Client: The target is a GNAT family N-acetyltransferase: MSERWVIHLPAAADDLRSAQRLARVVAHWAHVLPQLDPGGTTVSAEDDQNVRHWVFCDRLLPGGQRCLLWPDHDGDCARRPRRR

The starting minibinder is: NNVDITKMSRREAVRYIKDGLEIRVRELKQTLSEMDPGDGDYIDETKFIIENTQALIRKLKRILAQ

Here is the predicted structure of the unmutated complex.
Amino acid sequence: MSERWVIHLPAAADDLRSAQRLARVVAHWAHVLPQLDPGGTTVSAEDDQNVRHWVFCDRLLPGGQRCLLWPDHDGDCARRPRRR
Amino acid sequence: NNVDITKMSRREAVRYIKDGLEIRVRELKQTLSEMDPGDGDYIDETKFIIENTQALIRKLKRILAQ
Repeated sequence: MSERWVIHLPAAADDLRSAQRLARVVAHWAHVLPQLDPGGTTVSAEDDQNVRHWVFCDRLLPGGQRCLLWPDHDGDCARRPRRR
Repeated sequence: NNVDITKMSRREAVRYIKDGLEIRVRELKQTLSEMDPGDGDYIDETKFIIENTQALIRKLKRILAQ
């Protein structure tokens, strides 16, 4: 049974929103590696690393897929932001 | 699963990653095709991810062609 670890990957971006957008790109790439758990990706300012900002909701949907909405979304979890 | 990229040759690892990213692009394109026009911000985000992933795939293909 593998131990759990966190890889810290410093990055440059203009602001938090841009950093989260970049992190979502990287998280999608990380899905090709089964050792990684990209749904749990966070970003932090380099000088405030105790404050972690999530980049996905990542809750489990019916049928076994994960919610791809942004954190703190309104309404039900889904793969895309559709309301009825 | 039991795939361990650290036990592959460099070329094997590059091919494995490229193949996986191509699968991810196909899945993202399918997700994009299912979105309604009112999903604007998510449409833009999905396109952004696709574009960046395709750029990486192109680089990996160049490595494999060498």

Consultant: Every structure and binding outcome here is a computed prediction, not a measurement.

Client: How would you classify the binder mutant M35I+F48V: affinity-enhancing, affinity-reducing or neutral?

Consultant: Affinity-reducing, by prediction. Binder F48 rests against target R21 and V25, while M35 has no steady partner. The mutant cannot be placed reliably, perhaps because valine covers too little of that patch.

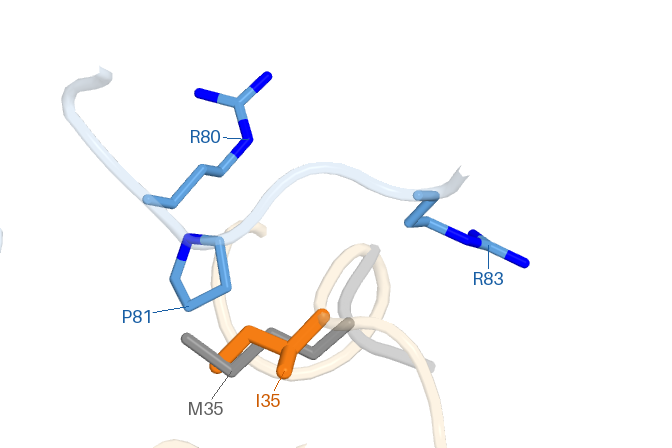
M35I near target R80, P81 and R83, with the old side chain gray, the new one orange and target residues blue. Here and below, any dashes link polar atoms that lie close in one sampled model; the text follows the consensus of the predictions, so the two can differ.

Client: What does N52I+T53F do to affinity?

Consultant: It lowers predicted affinity sharply. Binder N52 contacts target V25, and T53 hydrogen-bonds to target W29. No dependable complex emerges; phenylalanine cannot keep that bond and may crowd the site.

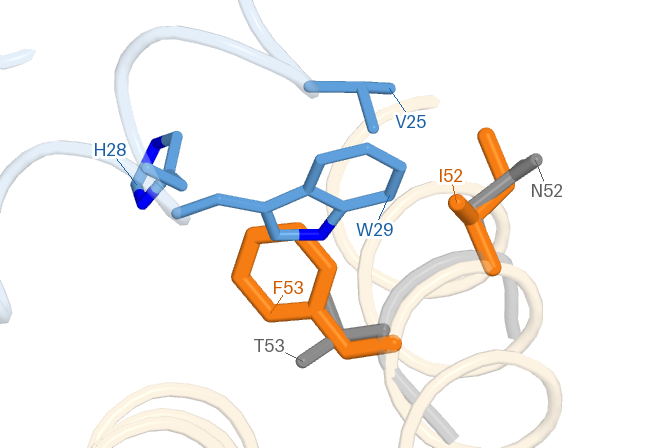
N52I+T53F laid onto the earlier design's pose, beside target V25, H28 and W29.

Client: What consequence does L21I+F48W have for binding?

Consultant: Essentially none is predicted, so the starting design remains the current lead. W48 adds target L22 to the old contacts, but I21 only grazes target V32, where leucine met both W29 and V32. Gain and loss may cancel.

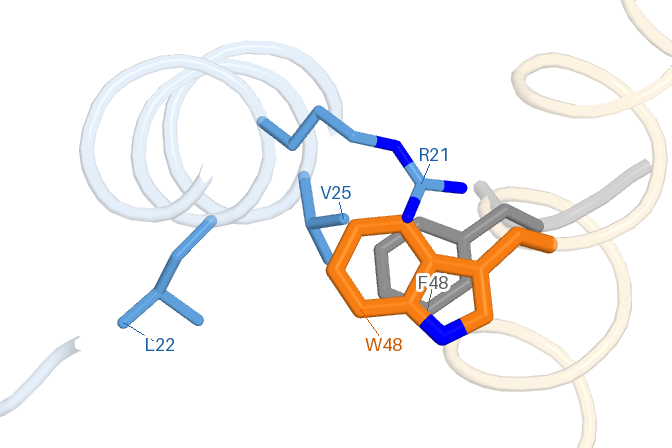
F48W with target R21, L22 and V25.

Client: Does I5V+D39Q+E45D favour or disfavour binding?

Consultant: It disfavours modelled binding and leaves the pose uncertain. Binder I5 contacts target L33, D39 grazes target R82, and E45 forms salt bridges with target R21 and R24. Shorter side chains at 5 and 45 may reach less well.

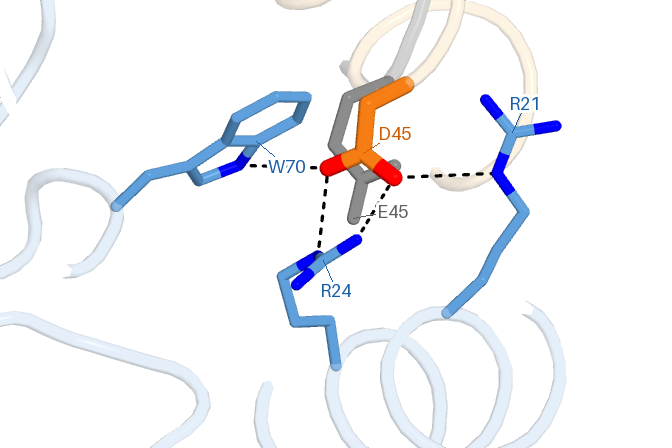
E45D with target R21, R24 and W70.

Client: Up, down or flat: binding after R24Y+D39E?

Consultant: Up, by prediction, making this the current lead. Binder Y24 keeps arginine's hydrogen bond to target H28 and contact with H31, and adds packing against H28. The longer E39 reaches target P81 and R82. Binder residues 34 to 36 gain backbone hydrogen bonds to target R82 and R84, though V3 loses its bond to target Q35. Either substitution could be responsible.

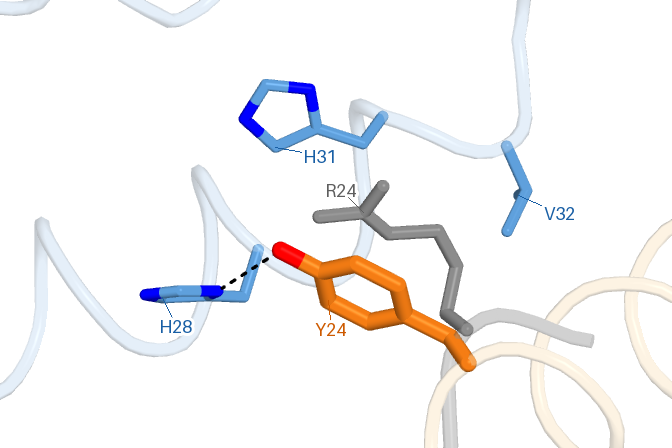
R24Y with target H28, H31 and V32.

Client: How would you classify S33A+D36P+L56K?

Consultant: Affinity-reducing in the model. Binder P36 lacks the charge and backbone NH of aspartate, and the salt bridge and backbone bond to target R82 disappear, as do neighbouring bonds to target R84. That seems the likeliest cause, since A33 loses only a faint contact and K56 still meets target W29.

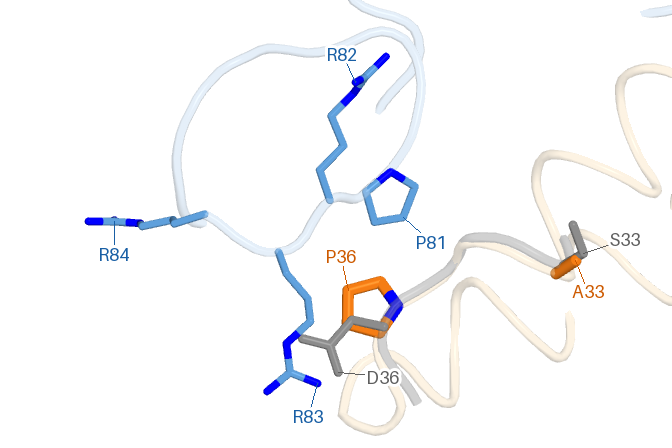
S33A+D36P with target P81, R82, R83 and R84.

Client: What does D4F+I49M+T53V do to affinity?

Consultant: It lowers computed affinity greatly, with no reliable pose. The side chains that hydrogen-bond to target Q35 and W29, binder D4 and T53, both become nonpolar, which may be the cost. I49M could also disturb packing against target H28.

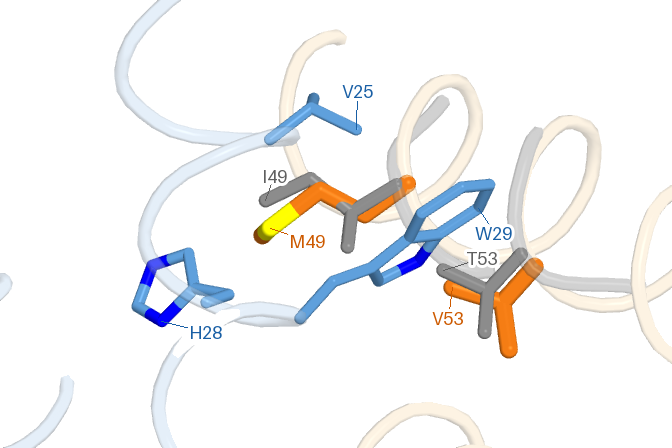
I49M+T53V with target V25, H28 and W29.

Client: What follows for binding from I5T+Y42F?

Consultant: Predicted binding becomes much weaker, and the placement is uncertain. Binder Y42 lies against target L69, W70 and P81 and hydrogen-bonds to the W70 backbone. Phenylalanine lacks the hydroxyl, and threonine offers target L33 less hydrophobic surface than I5 does. Either could matter.

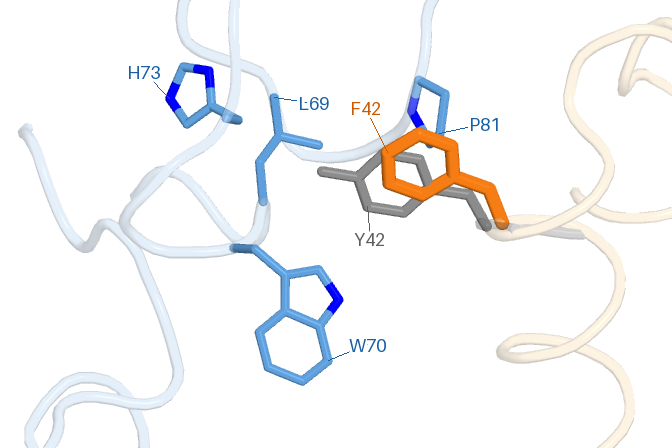
Y42F with target L69, W70, H73 and P81.

Client: Does D36S+E45D favour or disfavour binding?

Consultant: It is predicted to disfavour it. Binder S36 lets go of target R82, and nearby backbone bonds to target R84 vanish. D45 keeps the salt bridge to target R24 but loses R21, so reduced charge pairing is a plausible cause.

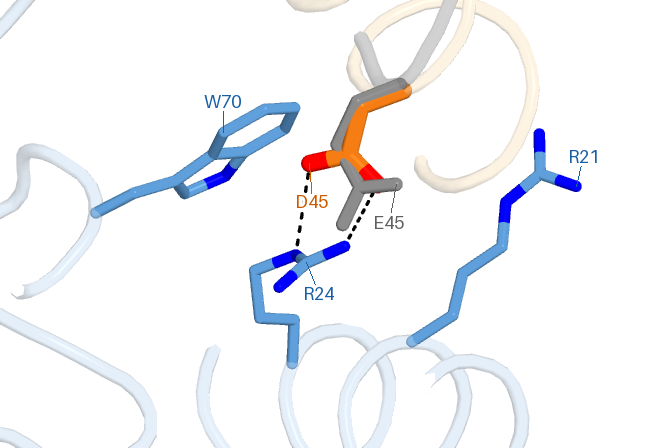
E45D with target R21, R24 and W70.

Client: Up, down or flat after G20K+E45D?

Consultant: Predicted binding is up, and this becomes the current lead. Binder K20 leans on target V32, which glycine hardly reached, and I49 and N52 gain contact with target V25. D45 again loses target R21, and backbone bonds to the target's tail go too. The added packing may outweigh these losses, though neither substitution is tested alone.

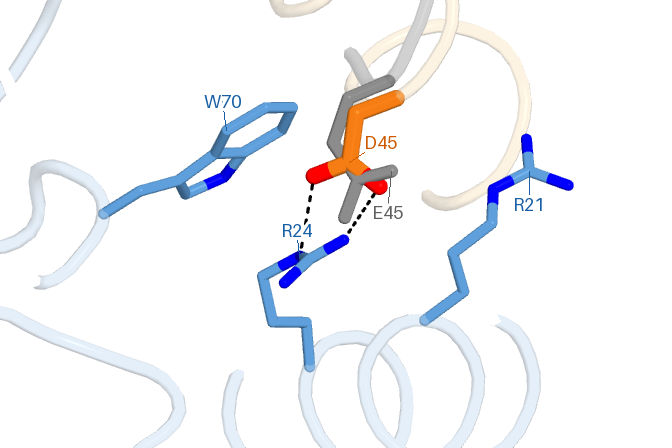
E45D with target R21, R24 and W70.

Client: How would you classify F48N+N52H?

Consultant: Strongly affinity-reducing, by prediction. Binder H52 still contacts target V25, but N48 only brushes target R21 and V25. A small polar side chain probably cannot replace the ring's broad nonpolar face.

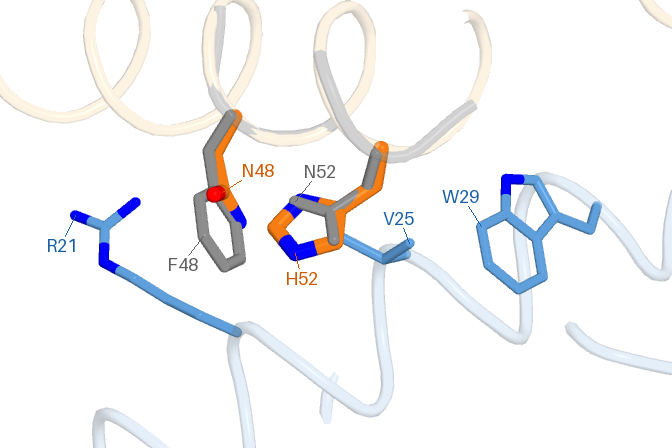
F48N+N52H with target R21, V25 and W29.

Client: What does L21Y+F48W do to affinity?

Consultant: It lowers expected affinity steeply, leaving no trustworthy pose. W48 was tolerated alongside I21 earlier, so suspicion falls on tyrosine, perhaps too bulky for leucine's place against target W29 and V32.

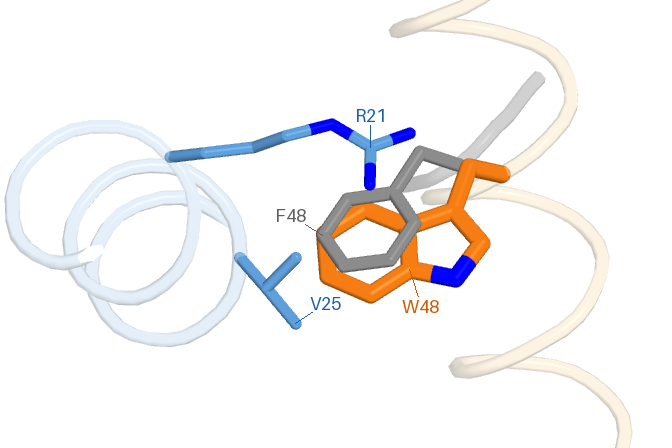
F48W with target R21 and V25.

Client: What consequence does L28M+D45H have?

Consultant: Modelled binding becomes much weaker. Binder H45 touches target R21, R24 and W70 but forfeits the salt bridge to R24, while M28 loses only a glancing contact with target H28. Removing an acid beside two arginines is the likelier problem.

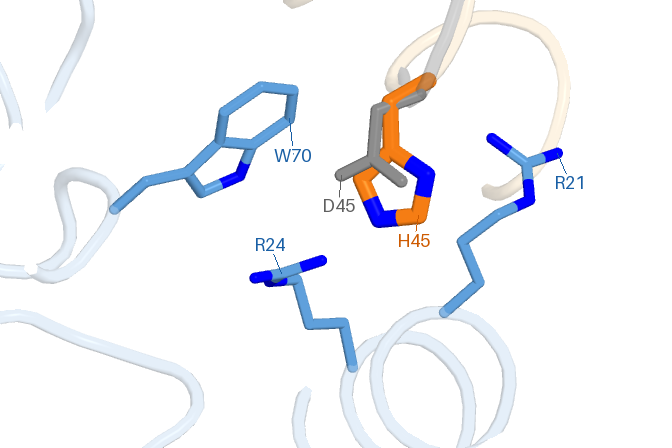
D45H with target R21, R24 and W70.

Client: Does N1K+F48D favour or disfavour binding?

Consultant: It strongly disfavours predicted binding, and no convincing complex forms. Binder N1 only skims target P34, so losing F48 probably matters more. Aspartate might pair with target R21, but is a poor partner for nonpolar V25.

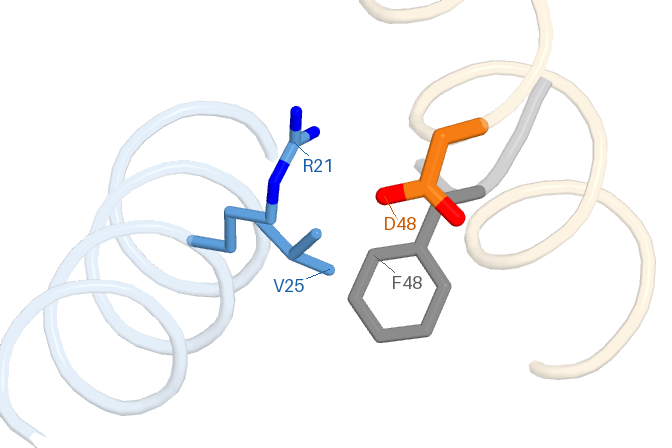
F48D with target R21 and V25.

Client: Up, down or flat after V3E+E34S+D41G?

Consultant: Far up, by prediction, so this is now the current lead. Binder E3 makes a backbone hydrogen bond to target Q35, which valine only grazed. S34 trades a salt bridge with target R80 for a backbone bond with R84, and D36 regains its backbone bond to target R82. G41 gives up most contact with target W70. A better fit along the target's tail may explain the gain, but the credit cannot be divided.

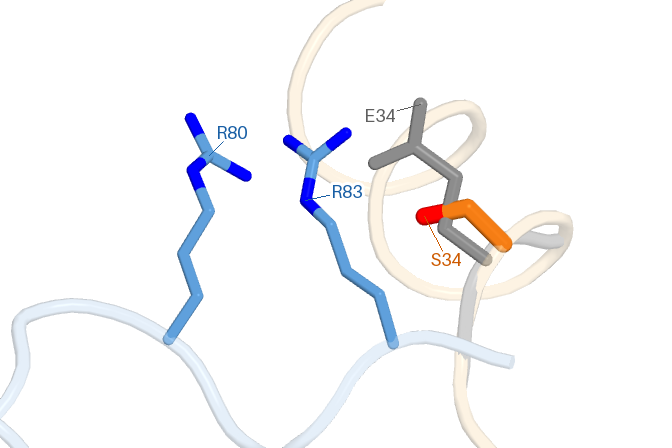
E34S with target R80 and R83.

Client: How would you classify E3V+L21M+E39Q?

Consultant: Strongly affinity-reducing in the model. Binder V3 loses the bond to target Q35, Q39 loses the salt bridge to target R82, and D36 loses its backbone bond there. M21 keeps leucine's partners, so the lost polar contacts look more suspect.

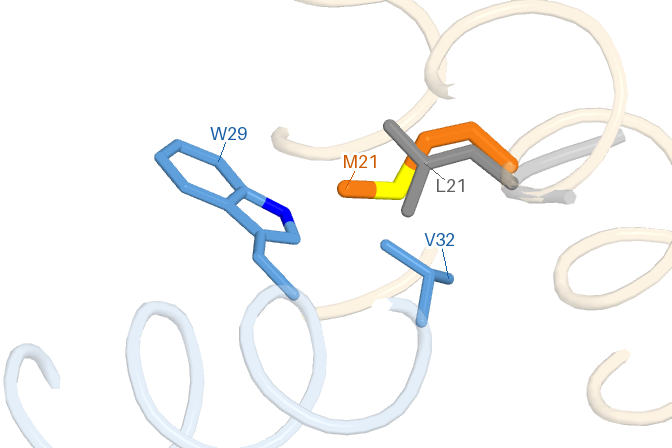
L21M with target W29 and V32.

Client: What does E3G+Y42P+D44S do to affinity?

Consultant: It lowers predicted affinity sharply, and the binder shifts. G3 loses the bond to target Q35, S44 the salt bridge to target R21, and P42 all of tyrosine's steady contacts. Proline may also distort the binder's second helix.

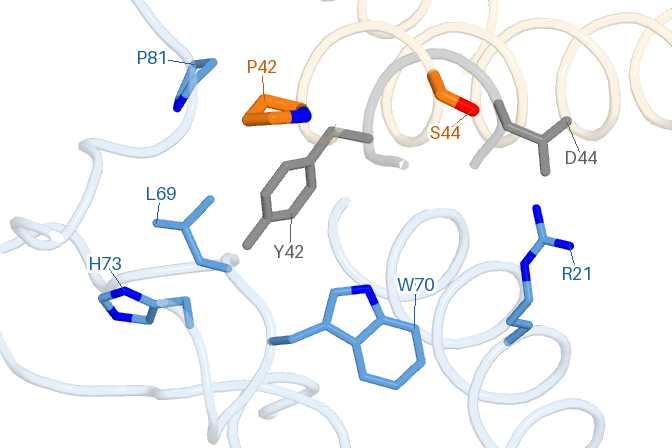
Y42P+D44S with target R21, L69, W70, H73 and P81.

Client: What follows from G41F+Y42A?

Consultant: Computed binding becomes much weaker. Binder F41 gains packing against target W70, but A42 retains only a trace of contact with target P81. A neighbouring ring apparently cannot stand in for tyrosine's packing and hydrogen bond.

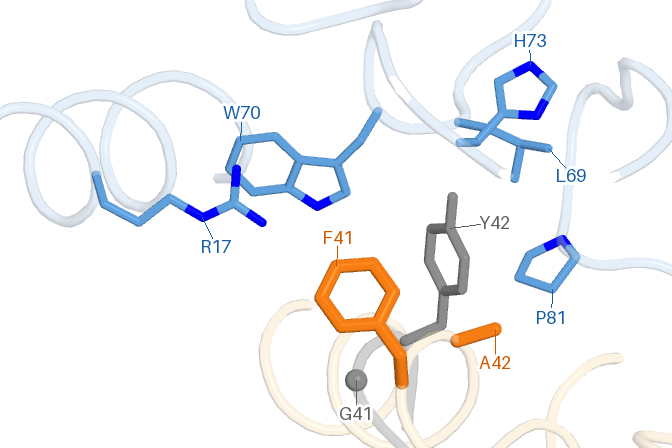
G41F+Y42A with target R17, L69, W70, H73 and P81.

Client: Does Y24F+L28R+D45E favour or disfavour binding?

Consultant: It strongly disfavours predicted binding. Binder F24 loses the hydrogen bond to target H28 and packing against H31 and V32. R28, like leucine, hardly meets the target, and E45 keeps the salt bridge to target R24. The missing hydroxyl is a plausible cause, though added positive charge near this arginine-rich surface could contribute.

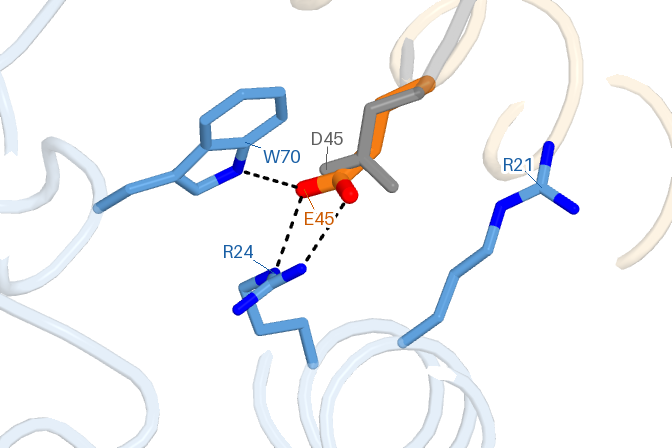
D45E with target R21, R24 and W70.

Client: Which design is best overall?

Consultant: The one carrying V3E+G20K+R24Y+E34S+D39E+D41G+E45D. It is predicted to bind far better than the start, with a confidently modelled interface. Its sequence is: NNEDITKMSRREAVRYIKDKLEIYVRELKQTLSSMDPGEGGYIDDTKFIIENTQALIRKLKRILAQ

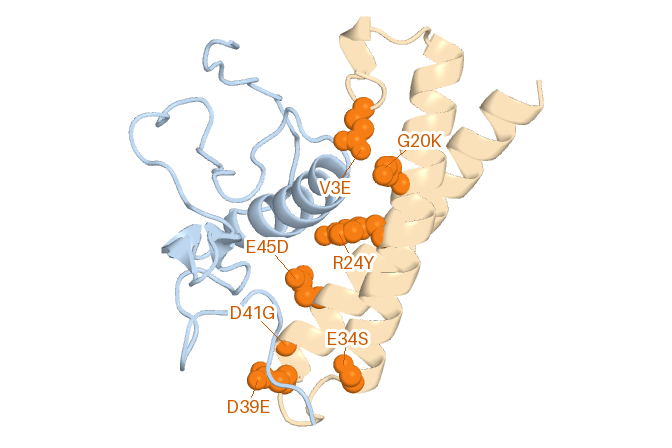
The final complex, with the target pale blue, the binder pale orange and side chains that differ from the start as orange spheres.

Client: What does this target want from a binder?

Consultant: The predictions favour nonpolar packing along the target helix bearing V25, W29 and V32: an aromatic ring at binder position 48, leucine at 21, and support from K20, I49 and L56. They also favour hydroxyl-bearing side chains, with binder Y24, T53 and Y42 hydrogen-bonding to target H28, W29 and the W70 backbone, respectively.

Acids at binder positions 39, 44 and 45 suit target R82, R21 and R24, while binder S34 and D36 pair their backbones with the target's tail. The predictions argue against small or polar residues at 48, tyrosine at 21, proline at 36 or 42, and removing those hydroxyls or acids. Every mutant combines substitutions, so each single-position preference remains an inference.